Substitutions in a nanobody against a DUF1269 protein

The target is a DUF1269 domain-containing protein from Micrococcales, and the sequence used may represent just one domain of it.

Target sequence: MLGDVAFVVVELRSAYPGPPVLEPLLRQVEDGTLRVLDFLVVRRDAAEGHRITEVDGDDFSLAGLPLYAPGLISLDDVRHFLPWVPPGAVAAVILVEQRWDIRFIREVEDAGDRILATQAIPSAVANAALVATLGTSP

Starting nanobody: EVQLVESGGGLVQAGGSLRLFCAASGFTVKYQNIAWLRQAPGKRREWVALILRLGNTKYADSVKDRFTISRDNAKNTVSLQMNSLKPEDTAIYFCARITLVGKFLWGQGTQVTVSS

Modelled complex:
Amino acid sequence: MLGDVAFVVVELRSAYPGPPVLEPLLRQVEDGTLRVLDFLVVRRDAAEGHRITEVDGDDFSLAGLPLYAPGLISLDDVRHFLPWVPPGAVAAVILVEQRWDIRFIREVEDAGDRILATQAIPSAVANAALVATLGTSP
Amino acid sequence: EVQLVESGGGLVQAGGSLRLFCAASGFTVKYQNIAWLRQAPGKRREWVALILRLGNTKYADSVKDRFTISRDNAKNTVSLQMNSLKPEDTAIYFCARITLVGKFLWGQGTQVTVSS
């Protein structure tokens, strides 16, 4: 069962993802708060601004970052983010799963207890309920 | 116009084989996530096979080792080879372009009937 899933789109300074993006991701993965489901690098054409293409995965290293669902990001998903990627830019498109529970679950089960259930509440529902409870208006 | 069109359905005897095709127009199937689903009479639509951006494939347990999904980028098609067909494989088969951020694009479907 997946936790909350999100896209993160990061403009790169070169055709290769480097320490500024990889080290924070690796840190979160090792802490058990995040899994990286898929990671790809794209280039938006400078002359044909509607064109965006994937940089071949063999042309760069993820420095051992494991991918839990390689290939899950489709080209259509990438094109959704086209307006945010400047013409001529290279960007990483990263699909992550937030795993608030992975470290907690591991420690509870290692101690001999068993998790019986978890349930995600959509953020829109939770935010609406919170605003009503606190009486705060934006 | 962006669309998917299925073909290759028909009547076949149990134990037989059939190959379905899903032709895309208005977009290229390369790097897309394309799925085959099916709907038998009176049942909910169920997934059958999936081919992802990198060419990796997934199958429902009920069709594993009997069905093969593949992509032909030159012809802009995705196909489903169905072997060892059973009467319970009788359904309308649909192809779909699957996305995380948008709505699925569906074909109109092709009927497969497997007689005992």

The site comprises a target loop from Pro70 to Ser74, the helical stretch from Leu75 to Phe81, nearby Glu54, and strand residues including Phe7, Asp38, Leu40 and Leu95. Numbering runs sequentially along each chain, without an antibody scheme. All structures and effects on binding here come from computation, not experiment.

At the start, the nanobody's CDR1 lies against target Leu72, Ser74 and Leu75, with Tyr31 making a backbone hydrogen bond to Leu75. CDR2 meets the target loop and reaches Asp38 and Glu54, while CDR3 meets the helix and Phe7. Each round alters the working design, meaning the best so far, and is compared with it.

Round 1 makes p.Asn33Leu in CDR1 and p.Val101Ile in CDR3, and my guess from the modelling is that they strengthen binding. Asn33 hydrogen-bonds to the backbone of target Leu72, whereas leucine rests against that residue and still touches Ser74. The longer Ile101 keeps target Phe7 and His80 and reaches Phe81, although it stops packing against Asp77. Added nonpolar contact is a plausible reason, and both substitutions enter the working design.

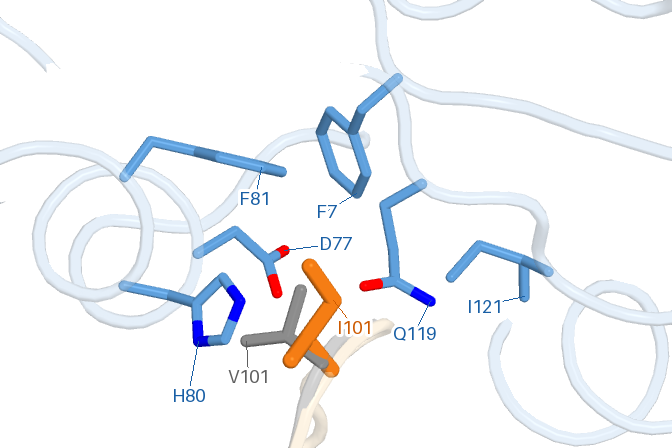
The p.Val101Ile site near target Phe7, His80 and Phe81, with the old binder overlaid on the new pose, the old side chain gray, the new one orange and target residues blue. Each close-up shows one of several predicted models, with close polar atoms joined by dashes; the discussion ignores those that don't recur across predictions.

In round 2, the variant with p.Gln32Leu in CDR1 and p.Thr99Ser in CDR3 is predicted to be a stronger binder. Position 32 trades a hydrogen bond to target Asp76 for nonpolar contact with Leu75. Threonine at 99 leans on target Asp76, but the smaller serine only grazes the helix, and Ile101 regains contact with target Asp77. Either substitution could be responsible, and both are kept.

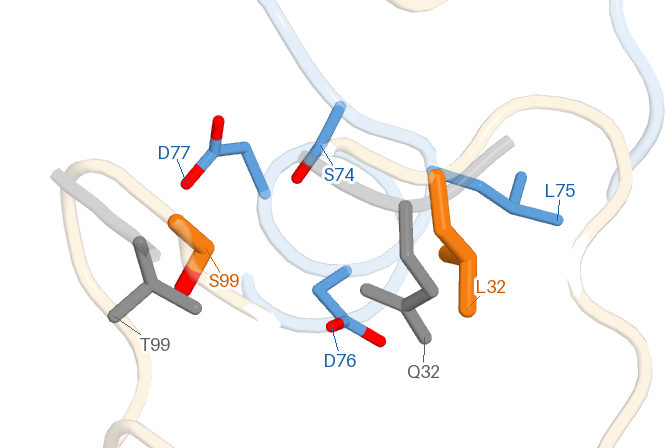
Substitutions p.Gln32Leu and p.Thr99Ser beside target Ser74, Leu75, Asp76 and Asp77.

If round 3's CDR2 pair, p.Leu52Val and p.Leu54Ala, is tested, it should come out far behind the working design. Val52 still touches target Gly71, but Ala54 loses leucine's hold on Pro70 and Gly71. The binder's Asn56 also loses its hydrogen bond to the target Pro70 backbone. Shorter side chains seem to loosen CDR2, despite a new bond from Ser99 to target Asp77, and the pair is dropped.

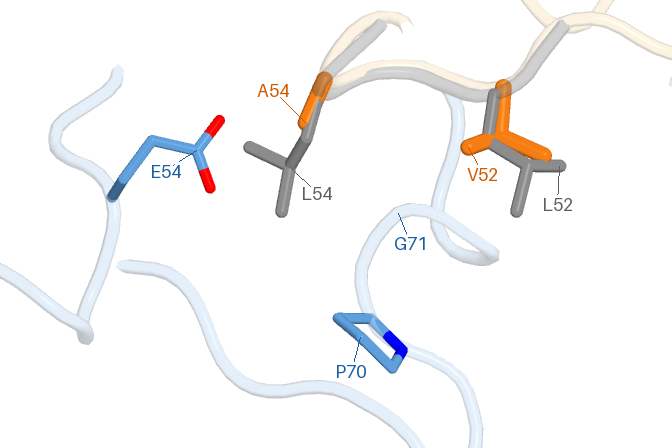
Substitutions p.Leu52Val and p.Leu54Ala near target Glu54, Pro70 and Gly71.

Round 4 restores two starting residues with p.Leu33Asn and p.Ser99Thr, which I expect to weaken binding. Asn33 recovers its bond to the target Leu72 backbone at the expense of packing there. Thr99 again presses on target Asp76, and contact with Asp77 shifts from Ile101 to Leu100. This suggests that at least one of Leu33 and Ser99 helps, and both stay.

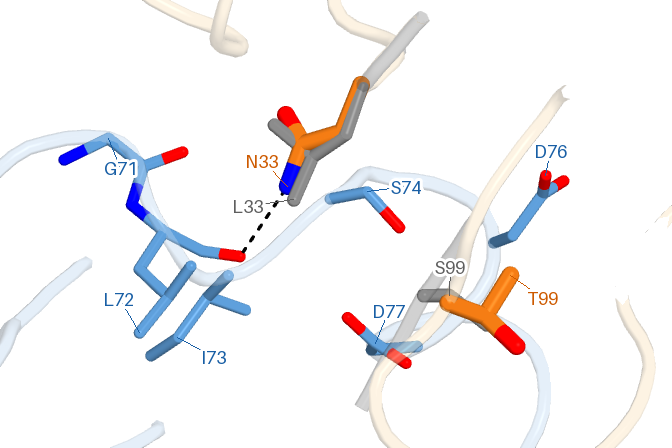
Substitutions p.Leu33Asn and p.Ser99Thr near target Leu72, Ser74, Asp76 and Asp77, with the old binder overlaid on the new pose.

With p.Asn56Asp and p.Ser99Asp, the round 5 variant is computed to be a much weaker binder. No reliable pose emerges, so only the old contacts can guide us. Aspartate cannot donate Asn56's hydrogen bond to the target backbone, and at 99 it would put negative charge beside target Asp76 and Asp77. Neither is kept.

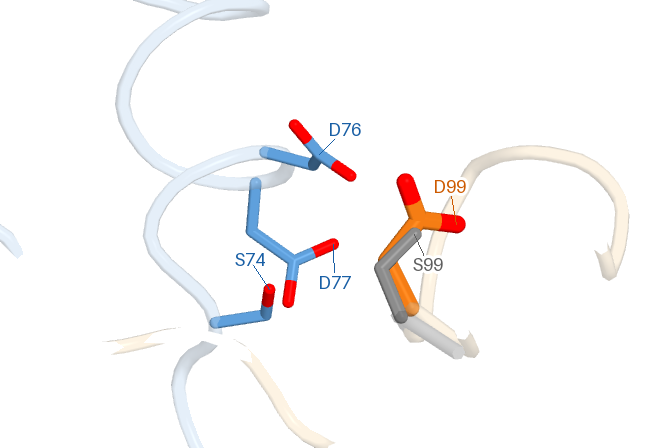
Substitution p.Ser99Asp with target Ser74, Asp76 and Asp77.

Round 6 brings p.Arg53Lys and p.Leu54His, and on testing they should fall far behind the working design. Arg53 forms salt bridges with target Asp38 and Glu54, lies against Leu40, and hydrogen-bonds to the backbone at Gly71 and Ile73. Lysine retains the charge but lacks arginine's broad, flat hydrogen-bonding group, while histidine makes the binder's contact with target Pro70 more polar. The pose is too uncertain to tell these effects apart, and both are discarded.

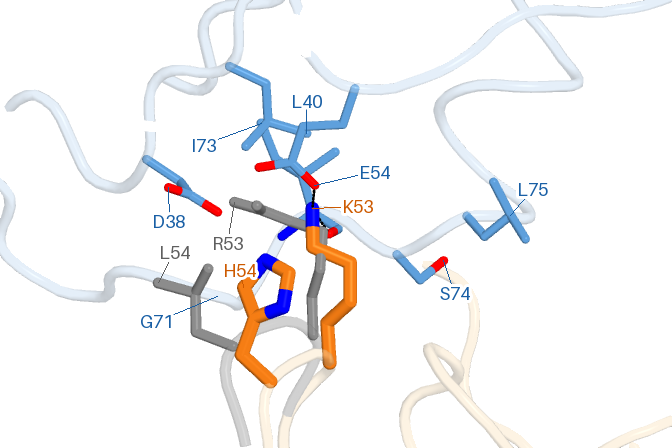
Substitutions p.Arg53Lys and p.Leu54His with target Asp38, Leu40, Glu54, Gly71 and Ile73.

For round 7, my guess is that p.Arg97His and p.Ile101Thr in CDR3 weaken binding greatly. Arginine's salt bridge to target Asp76 becomes a hydrogen bond from the mostly neutral histidine. Thr101 adds a hydrogen bond to target Asp77 but no longer reaches Phe81. The new polar bonds apparently do not repay the lost charge pairing and aromatic contact, so the working design stands.

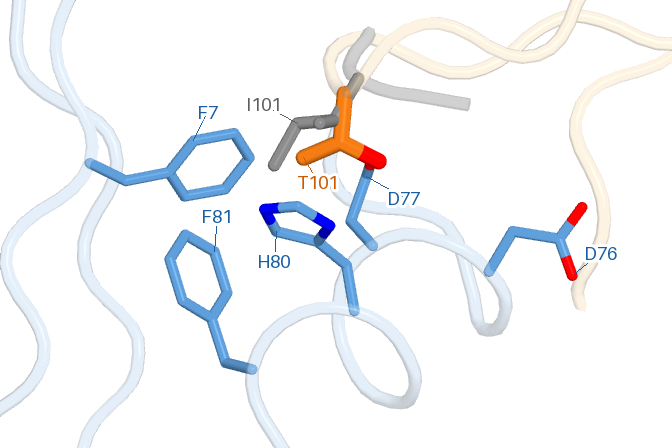
Substitution p.Ile101Thr among target Phe7, Asp77, His80 and Phe81.

Round 8's variant, carrying p.Leu52Gln and p.Arg53His, is predicted to bind far more weakly. It has no trustworthy pose. Histidine is probably too short and too seldom charged to bridge target Asp38 and Glu54, and glutamine puts a polar group where leucine covers Gly71. Both are set aside.

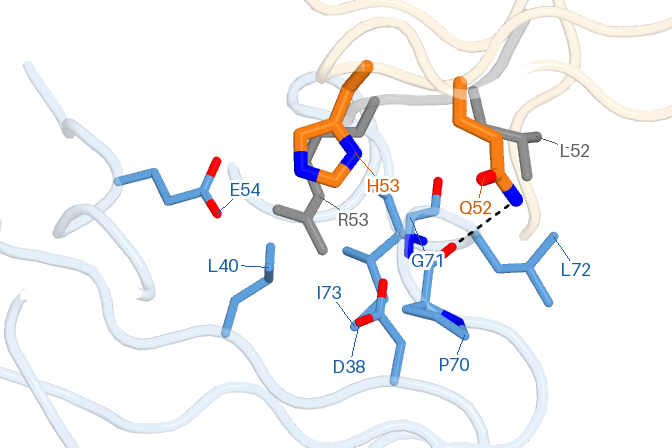
Substitutions p.Leu52Gln and p.Arg53His with target Asp38, Glu54, Pro70 and Gly71.

Round 9 tries p.Leu33Trp and, in CDR3, p.Gly102Asn, which should finish far behind the working design if tested. Tryptophan keeps target Leu72 but loses Ser74. Position 102 goes from brushing target Asp77 to brushing Asp76 and His80, and Ser99 gains a bond to Asp77. These modest shifts do not explain so large a drop, though ring bulk or the loss of a flexible glycine might. Neither carries forward.

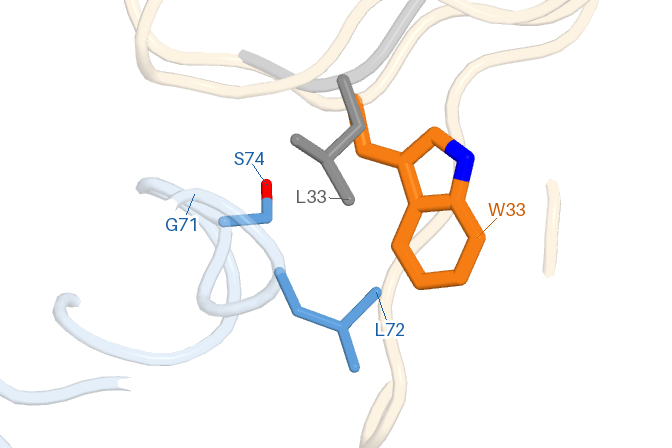
Substitution p.Leu33Trp beside target Gly71, Leu72 and Ser74.

In round 10, I expect p.Leu52Ile and p.Asn56Asp to weaken binding sharply. Ile52 still meets target Gly71, but Asp56 loses the bond to the Pro70 backbone, and the unchanged Leu54 comes away from both target residues. Asp56 also features in round 5, which casts suspicion on it without isolating it. The pair is dropped.

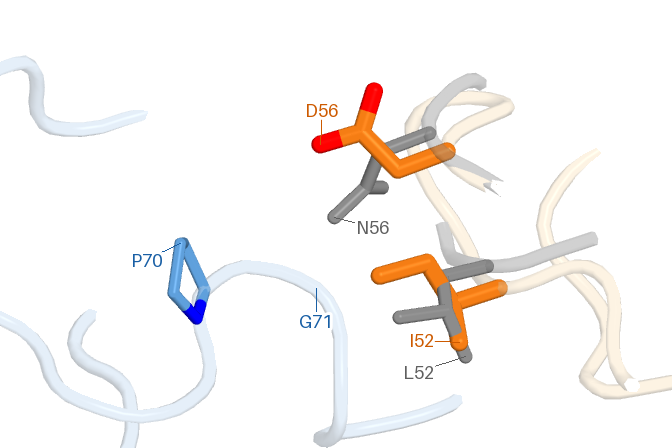
Substitutions p.Leu52Ile and p.Asn56Asp beside target Pro70 and Gly71.

The round 11 variant, with p.Arg53Asn and p.Ser99Arg, is modelled as a far weaker binder. Its placement on the target is unresolved. A short, neutral asparagine cannot supply Arg53's salt bridges, and arginine at 99, though opposite in charge to target Asp76 and Asp77, may crowd them. The working design is unchanged.

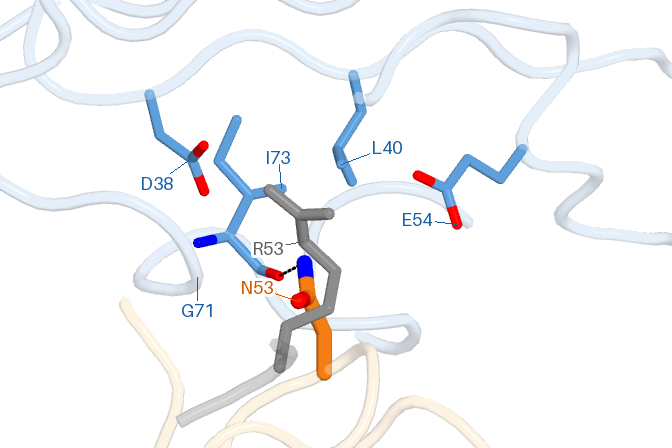
Substitution p.Arg53Asn with target Asp38, Leu40, Glu54, Gly71 and Ile73.

If round 12's p.Lys30Arg in CDR1 and p.Leu100Val in CDR3 are tested, they should come out ahead of the working design. Position 30 only skims target Leu75 with either residue. Val100 keeps leucine's contacts with target Phe7 and Leu95 and its backbone bond to Asp77, and adds Leu72. The compact side chain may fit this nonpolar patch better, though its effect is not isolated. Both are adopted, even with Arg97 now close to the like-charged target Arg79.

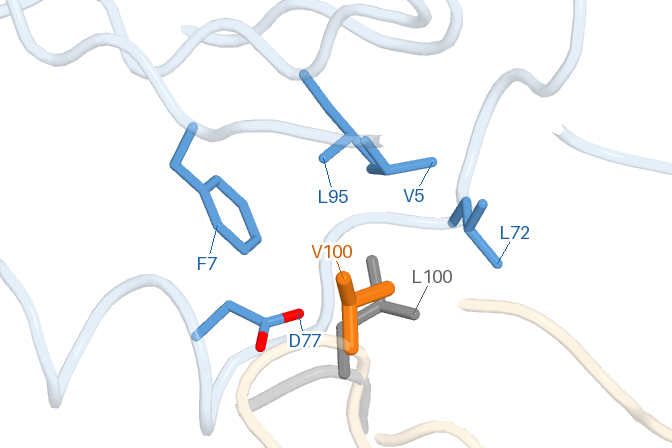
Substitution p.Leu100Val among target Phe7, Leu72, Asp77 and Leu95.

For round 13, my guess is that p.Leu52Phe and p.Leu54Ile leave binding about unchanged. Phe52 extends its contact from target Gly71 to Leu72, and Arg53 settles against Ile73. Ile54 holds target Pro70 and Gly71 but gives up leucine's contact with target Glu54. Sizeable nonpolar residues seem tolerated here, but with no clear gain the leucines remain.

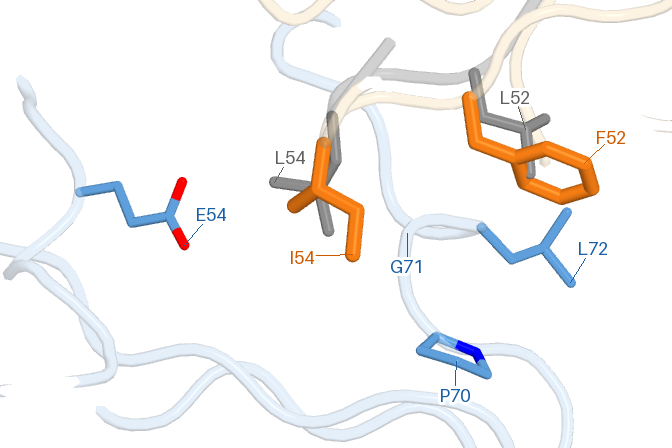
Substitutions p.Leu52Phe and p.Leu54Ile near target Glu54, Pro70, Gly71 and Leu72.

Round 14 combines p.Leu52Arg and p.Arg97Tyr in a variant predicted to be a much weaker binder. Arg52 touches target Ala69 as well as Gly71. Tyr97 replaces the salt bridge to target Asp76 with a hydrogen bond and packing, while Lys103 takes over the charge pairing. Leu32 slips from target Leu75 to Asp76, and Leu33 leaves Leu72 and Ser74. This disturbance of CDR1 may account for the loss, and neither substitution is retained.

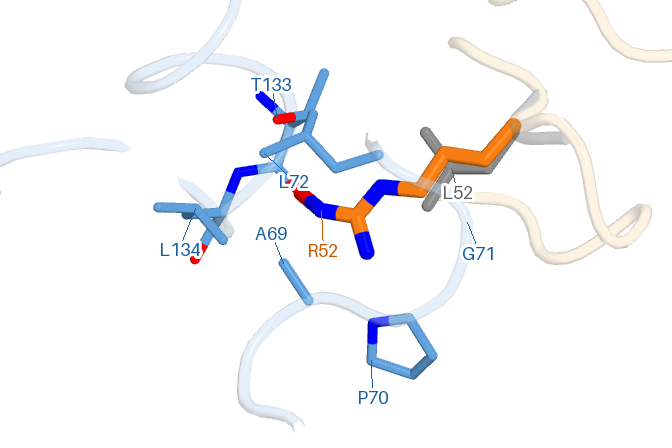
Substitution p.Leu52Arg near target Ala69, Gly71 and Leu72, with the old binder overlaid on the new pose.

Round 15 makes p.Ile98Leu and p.Val100Tyr in CDR3, which should trail the working design by a wide margin if tested. Position 98 moves from grazing target Ser74 and Asp76 to resting on Thr133. Tyr100 keeps valine's contacts and adds target Val5, and Arg97 is no longer near target Arg79. These contacts do not explain the outcome, although tyrosine may strain the fit. Both are discarded.

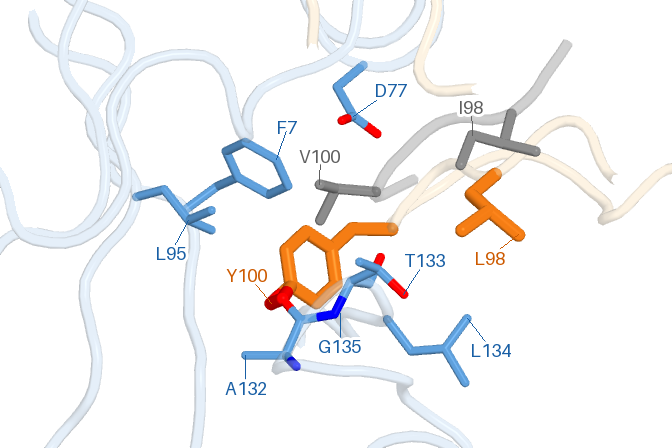
Substitutions p.Ile98Leu and p.Val100Tyr with target Phe7, Asp77, Leu95 and Thr133.

In round 16, I expect p.Thr28Ser in CDR1 and p.Lys103Pro in CDR3 to leave binding much as it is. Position 28 has no lasting target contact with either residue, and proline removes only lysine's glancing touch on target Asp76. Leu54 loses target Glu54, while Arg97 draws away from target Arg79. Both substituted positions appear peripheral, and the working design stays.

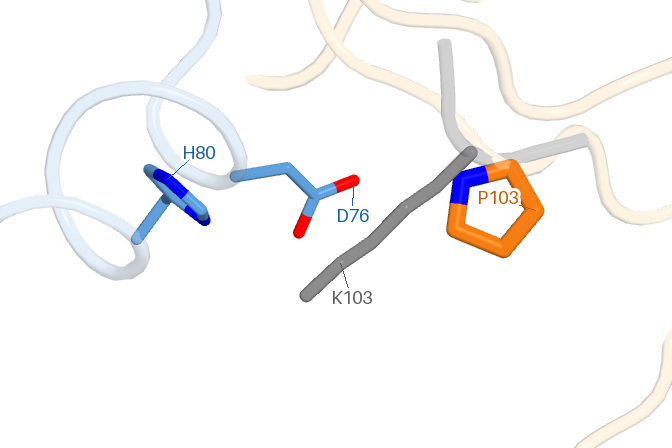
Substitution p.Lys103Pro near target Asp76 and His80.

With p.Leu54Gly and p.Ile98Arg, the round 17 variant is computed to be a weaker binder. Glycine gives up leucine's contacts with target Glu54, Pro70 and Gly71, while Arg98, like isoleucine, merely brushes target Ser74 and Asp76. The missing side chain at 54 is the likelier cause, echoing alanine in round 3, and neither is kept.

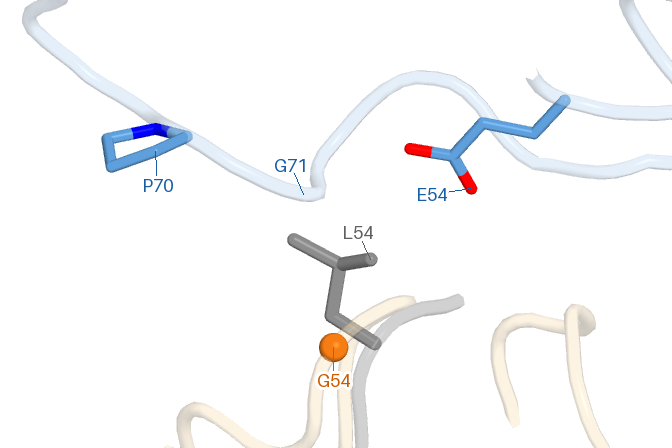
Substitution p.Leu54Gly near target Glu54, Pro70 and Gly71.

The best design overall comes from round 12 and carries p.Lys30Arg, p.Gln32Leu, p.Asn33Leu, p.Thr99Ser, p.Leu100Val and p.Val101Ile. It is predicted to bind far better than the start, with moderate confidence in the modelled interface.

Final nanobody: EVQLVESGGGLVQAGGSLRLFCAASGFTVRYLLIAWLRQAPGKRREWVALILRLGNTKYADSVKDRFTISRDNAKNTVSLQMNSLKPEDTAIYFCARISVIGKFLWGQGTQVTVSS

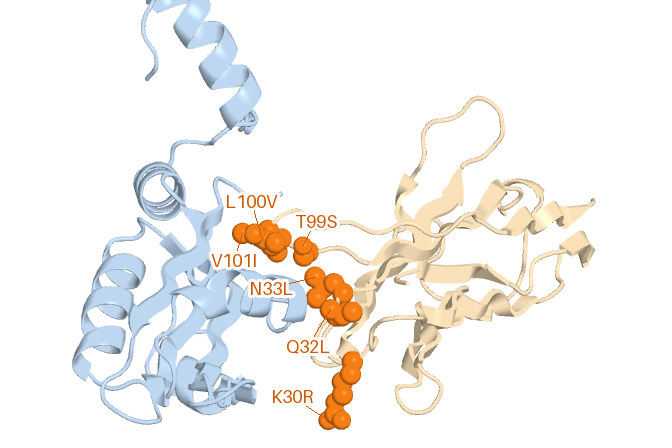
The final complex, with the target pale blue, the binder pale orange and side chains that differ from the start as orange spheres.

Because substitutions come in pairs, preferences at single positions are inferences. The predictions favor Arg53 bridging target Asp38 and Glu54, Arg97 pairing with target Asp76, and Asn56 bonding to the target Pro70 backbone. Around these, they favor sizeable nonpolar residues at binder positions 52 and 54 over the target loop, and leucines at 32 and 33 beside Tyr31, against target Leu75 and Leu72. In CDR3, they favor a small, neutral Ser99, a compact Val100 against target Phe7, Leu72 and Leu95, and Ile101 reaching target Phe81. They argue against replacing either bridging arginine, shrinking position 54, placing aspartate at 56 or a charge at 99, and putting large aromatic rings at 33 or 100.